Fitting an antibody to a RelE/StbE family toxin

This site poses a mixed chemical problem. Oily side chains on its strands and at the end of a helix sit close to charged groups and exposed backbone. Covering the oily parts releases water, but any polar group buried along the way needs a new partner.

The target is a type II toxin-antitoxin mRNA interferase toxin of the RelE/StbE family, from Candidatus Collierbacteria, and the binder is an antibody's pair of variable domains. All structures and outcomes here are computed predictions, with no experiment behind them.

Target sequence: MKITLSSKAERQYKSLGKAVQIITTKRIRDLGNGERIQEKKLSGYKDIFRTRVGDYRLVYKKTSTEVFIVLIGHRREIYRLLKDLF

Starting antibody: VH: EVQLQQSGAELVKAGASVKLSCPASGLAYSDFFMHWVKQRPEQGLEWIGRIHTQLLVAKFDPKFQGKATITADTSSNTAYLQLSSLTSEDTAVYYCARSDEKTLAYWGQGTTLTVSS VL: DIQMTQSSSSFSVSLGDRVTITCKATEDIKKYLAWYQQKPGSAPRLLISGASTRQTGVPSRFSGSGSGKDYTLSITSLQTEDVATYYCQQSNKLPWTFGGGTKLEIK

Numbering is sequential along each chain. Each mutant is made from and compared with the current lead, initially the starting antibody.

The first mutant changes heavy-chain H to Y at position 52 and A to T at position 58, plus light-chain Y to Q at position 32. Only the histidine has a steady contact, with target F68. The combination is predicted to be helpful and becomes the current lead. Heavy-chain Y52 rests on target L85, while heavy-chain R50 and Q54 lose hydrogen bonds to target L85 and K61, respectively. The larger ring may cover the leucine well, but its contribution is not isolated.

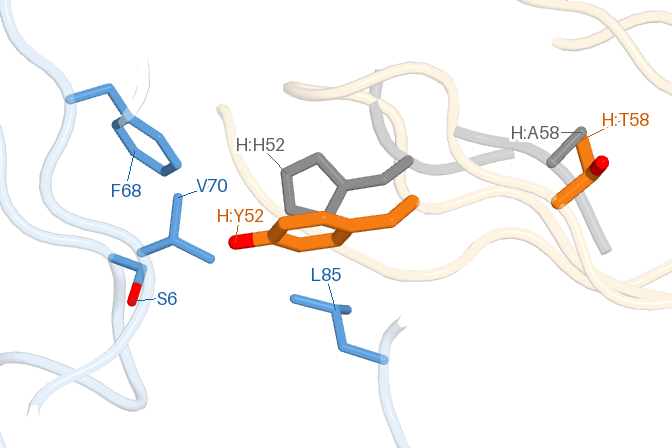
Heavy-chain H to Y at position 52 and A to T at position 58 near target F68 and L85, with old side chains gray, new ones orange and target residues blue. Each close-up shows one of several predicted models, with close polar atoms joined by dashes; the discussion ignores those that don't recur across predictions.

Next come heavy-chain D to N at position 31, R to T at position 50, Y to D at position 52 and V to I at position 57. In that order, the old residues touch target S6, S7 and F68; the D84 backbone; L85; and Y45 and F86. Affinity is expected to fall sharply, so the lead stays. No reliable bound arrangement emerges. A carboxylate beside target L85 is one possible cause.

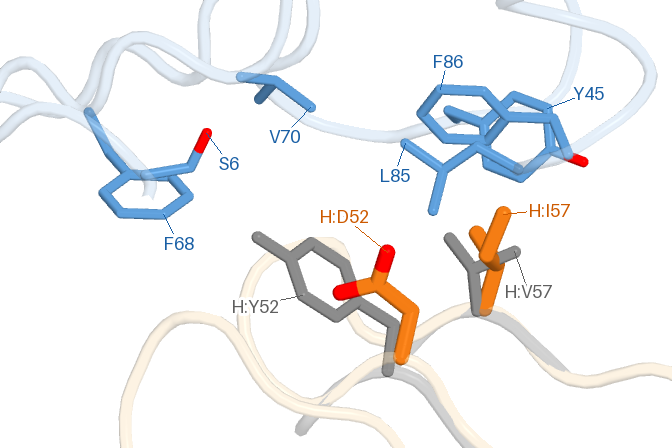
Heavy-chain V to I at position 57 and Y to D at position 52, overlaid on the lead's pose near target Y45, L85 and F86.

Another mutant has heavy-chain D to Y at position 31, Q to W at position 54, L to Y at position 55 and K to W at position 59. The aspartate and lysine bond to the target backbone at S7 and K83, the glutamine touches target F68, and the leucine nestles among target I48, K61, F68, V70 and F86. This set is predicted to be very harmful and is dropped. Its placement is uncertain, perhaps because the rings crowd the site.

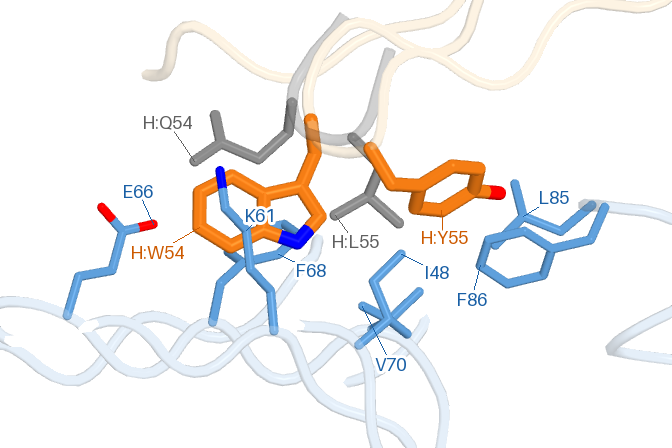
Heavy-chain L to Y at position 55 and Q to W at position 54, overlaid on the lead's pose near target K61, F68 and V70.

Heavy-chain V to I at position 57 now appears alone, where valine lies against target Y45 and F86. It is predicted to be harmless but is not kept. Isoleucine touches the same residues, so its extra carbon apparently adds little.

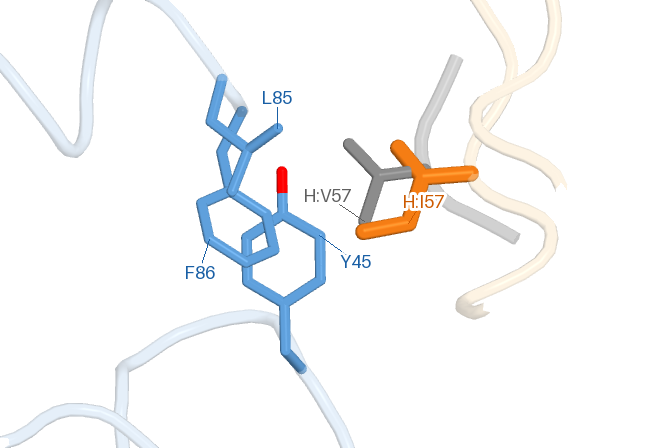
Heavy-chain V to I at position 57 beside target Y45 and F86.

Heavy-chain D to E at position 31 lengthens the acid that touches target S6 and F68 and bonds to the S7 backbone. Expected affinity hardly moves, and the lead stands. Glutamate keeps the backbone bond and also bonds to the target S7 side chain, but leaves F68. Either acid seems to suit this spot.

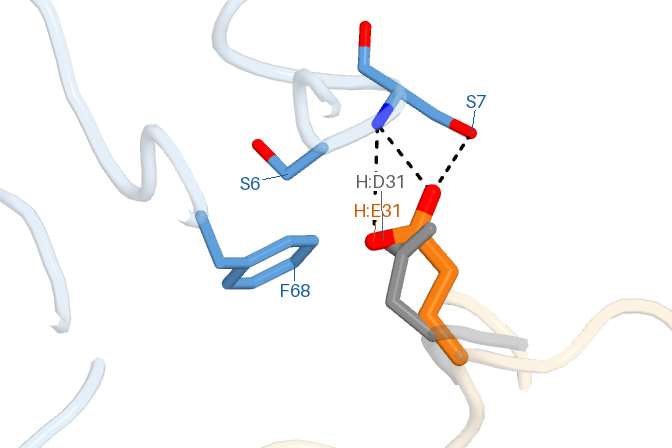
Heavy-chain D to E at position 31 near target S6, S7 and F68.

Heavy-chain D to R at position 31 is then paired with R to K at position 50, altering residues bonded to the target backbone at S7 and D84. The pair is expected to reduce affinity greatly and is discarded. With no dependable pose, either the charge reversal or lysine's shorter reach could be responsible.

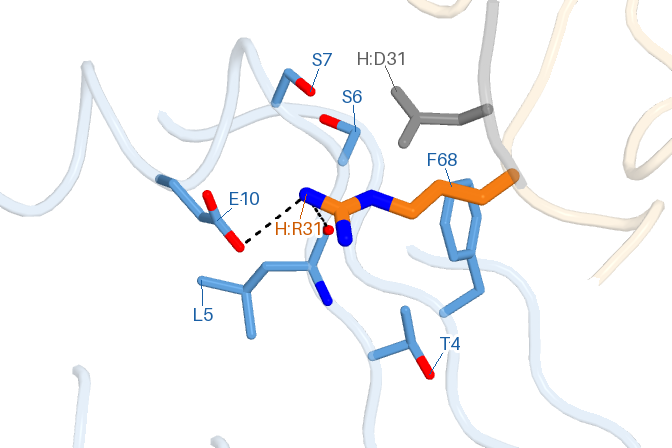
Heavy-chain D to R at position 31 near target S6, S7 and E10.

The next replacements are heavy-chain R to M at position 50, Y to F at position 52 and L to I at position 55. The originals meet the target's D84 backbone, L85 and the patch around V70, respectively. Together they are predicted to be harmless, without displacing the lead. The antibody shifts: methionine meets target F86, phenylalanine covers target F68, L85 and F86, and isoleucine retains target I48, K61 and F68. Heavy-chain K102 picks up the target D84 backbone, so new contacts may offset lost ones.

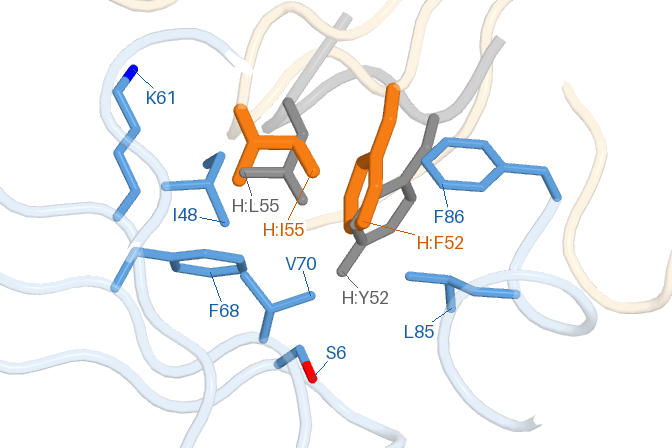
Heavy-chain L to I at position 55 and Y to F at position 52 near target F68, L85 and F86.

Heavy-chain Y to L at position 29 and L to P at position 55 replace a tyrosine grazing target S7 and the leucine in the oily patch. The predicted effect is severely harmful, and neither is kept. The complex cannot be modelled with confidence. Proline may distort the loop and cover less of the patch.

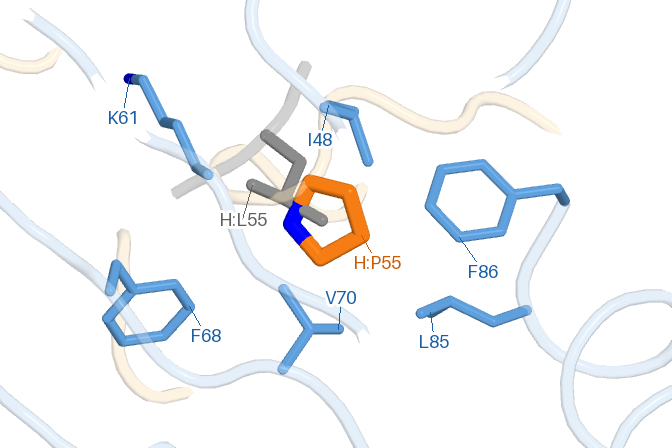
Heavy-chain L to P at position 55, overlaid on the lead's pose near target I48, F68 and V70.

Heavy-chain S to A at position 99 and light-chain L to H at position 94 alter residues with no lasting target contact. This mutant is expected to enhance affinity and takes the lead. The histidine lies against target D84, and heavy-chain R50 regains its bond to the target L85 backbone. A polar ring plausibly suits the acidic neighbor, though alanine may contribute indirectly.

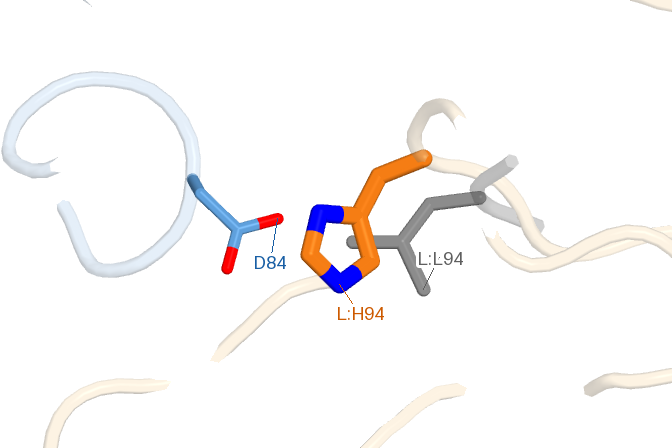
Light-chain L to H at position 94 beside target D84.

Heavy-chain Y to R at position 29 replaces a ring that now touches target S7 and hydrogen-bonds to target E10. The replacement is predicted to be helpful and is carried forward. Arginine bonds to target S7 and the L5 backbone and forms a salt bridge with E10. Its long, positive side chain seems well matched to these oxygen atoms.

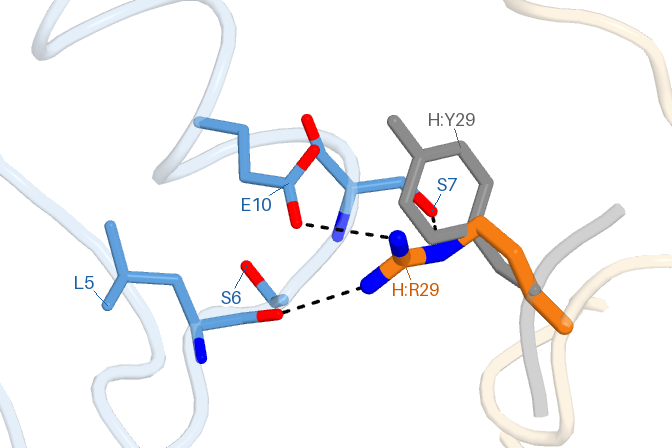
Heavy-chain Y to R at position 29 near target L5, S7 and E10.

The following mutant combines heavy-chain D to S at position 31, L to M at position 55, K to D at position 59 and E to D at position 101. The old residues engage target S6 and S7, the oily patch, the K83 backbone and, through a salt bridge, R11. A large loss of affinity is predicted, leaving the lead in place. No trustworthy pose is available, but the charge reversal is one suspect.

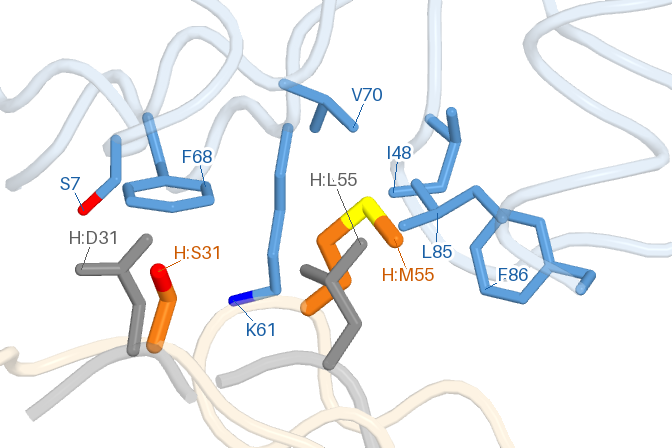
Heavy-chain L to M at position 55 and D to S at position 31, overlaid on the lead's pose near target S7, V70 and F86.

Heavy-chain E to D at position 101 returns with light-chain R to L at position 54. The glutamate pairs with target R11, while the light-chain arginine has no steady target partner. The result is predicted to be harmless, and the lead is unchanged. The shorter acid loses the salt bridge, suggesting that it is dispensable.

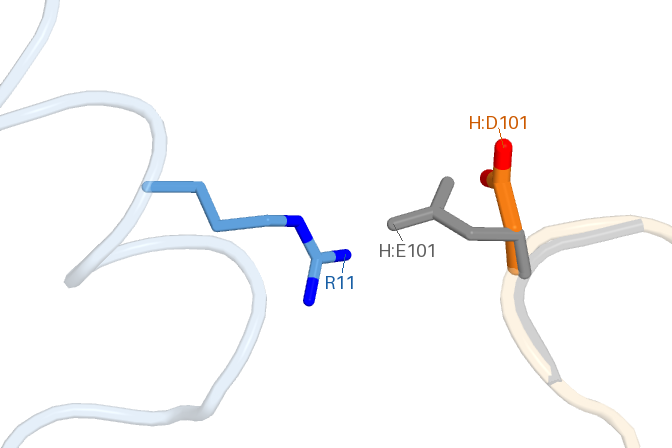
Heavy-chain E to D at position 101 near target R11.

Light-chain R to L at position 54, off the interface, is then tried alone. Affinity is expected to stay about level, and the replacement is not adopted. Leucine also makes no steady contact, which probably explains the indifference.

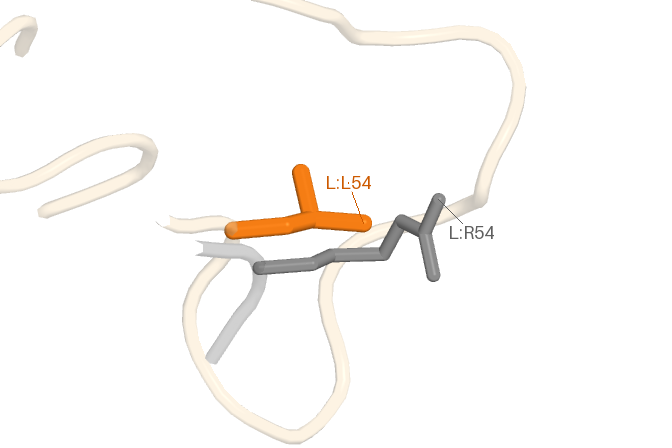
Light-chain R to L at position 54, with no target residue close enough to draw.

Heavy-chain K to E at position 59 changes the residue bonded to the target K83 backbone. By itself it is predicted to be very harmful, so lysine stays. The bound geometry becomes uncertain. Backbone oxygens at the end of this target helix would likely welcome a positive hydrogen-bond donor and repel an acid, which also fits the earlier mutant with aspartate here.

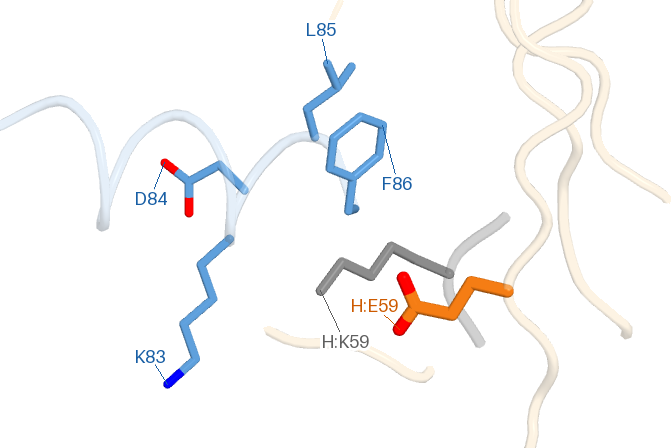
Heavy-chain K to E at position 59 near target K83, D84 and F86.

Heavy-chain T to M at position 53, E to D at position 101 and T to P at position 103 arrive with light-chain W to F at position 96. Only the glutamate has a steady target partner, R11. The set is expected to enhance affinity and becomes the current lead. Aspartate just brushes target R11, and the other new residues make no lasting contact. Heavy-chain K102 gains a salt bridge with target D84, while heavy-chain R29 loses target S7 and E10. The loops may settle differently, but the contacts do not clearly explain the gain.

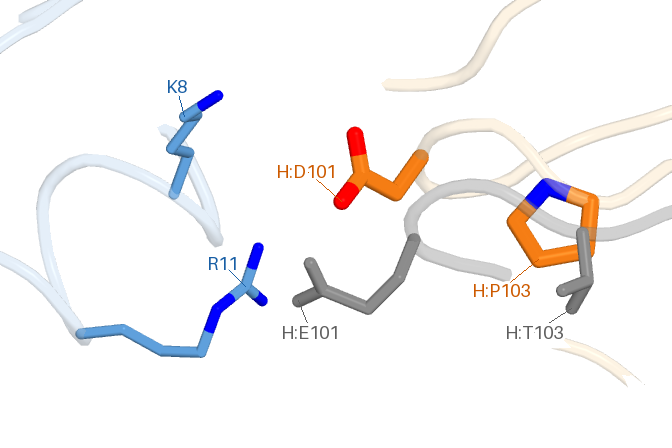
Heavy-chain E to D at position 101 and T to P at position 103 near target K8 and R11.

Heavy-chain R to S at position 29 and F to D at position 33 replace an arginine bonded to the target L5 backbone and a ring resting on target L85. This mutant is predicted to be harmful and is set aside. Neither new residue holds a target contact, although heavy-chain V57 now reaches target L85. Either loss could account for the decline.

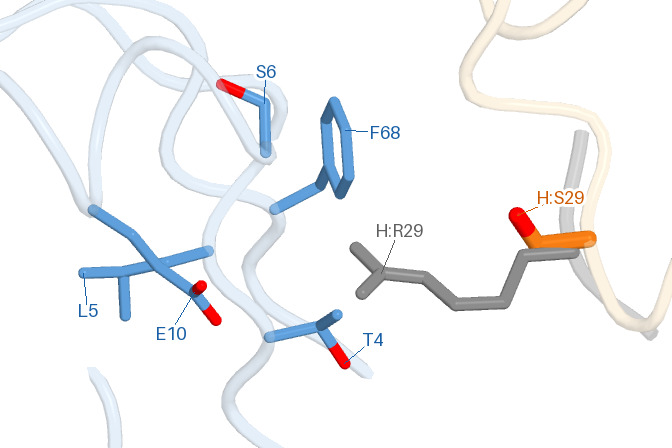
Heavy-chain R to S at position 29 near target L5 and E10.

The best design carries heavy-chain R29, Y52, M53, T58, A99, D101 and P103, with light-chain Q32, H94 and F96. It is predicted to be far better than the start, with a confidently modelled interface.

Its sequence: VH: EVQLQQSGAELVKAGASVKLSCPASGLARSDFFMHWVKQRPEQGLEWIGRIYMQLLVTKFDPKFQGKATITADTSSNTAYLQLSSLTSEDTAVYYCARADDKPLAYWGQGTTLTVSS VL: DIQMTQSSSSFSVSLGDRVTITCKATEDIKKQLAWYQQKPGSAPRLLISGASTRQTGVPSRFSGSGSGKDYTLSITSLQTEDVATYYCQQSNKHPFTFGGGTKLEIK

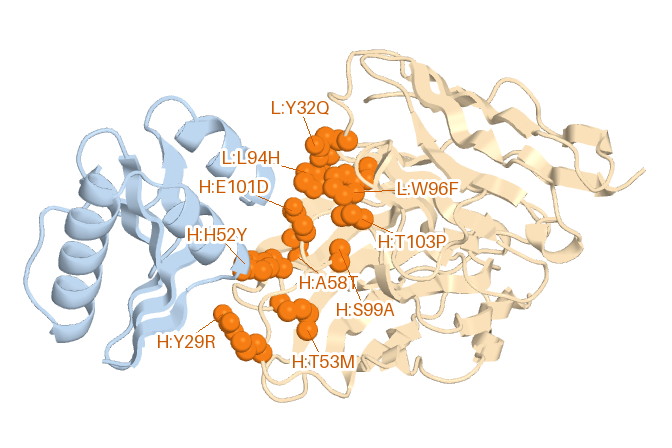
The whole final complex, with the target pale blue, the antibody pale orange and side chains that differ from the start as orange spheres.

The predictions favor a nonpolar center ringed by polar contacts. Heavy-chain F33 and Y52 put aromatic rings on target L85, while medium-sized oily residues at heavy-chain positions 55 and 57 cover the region around target V70 and F86. Toward target L5 and S7, they favor arginine at heavy-chain position 29 and an acid at 31. The target's helix end, around K83 to F86, is served by positive heavy-chain R50, K59 and K102, with light-chain H94 alongside.

The clearest thing to avoid is an acid at heavy-chain position 59. Acids at heavy-chain positions 33 and 52, bulky rings or proline at 55, and loss of the acid at 31 also look unfavorable, though those warnings come only from combined replacements.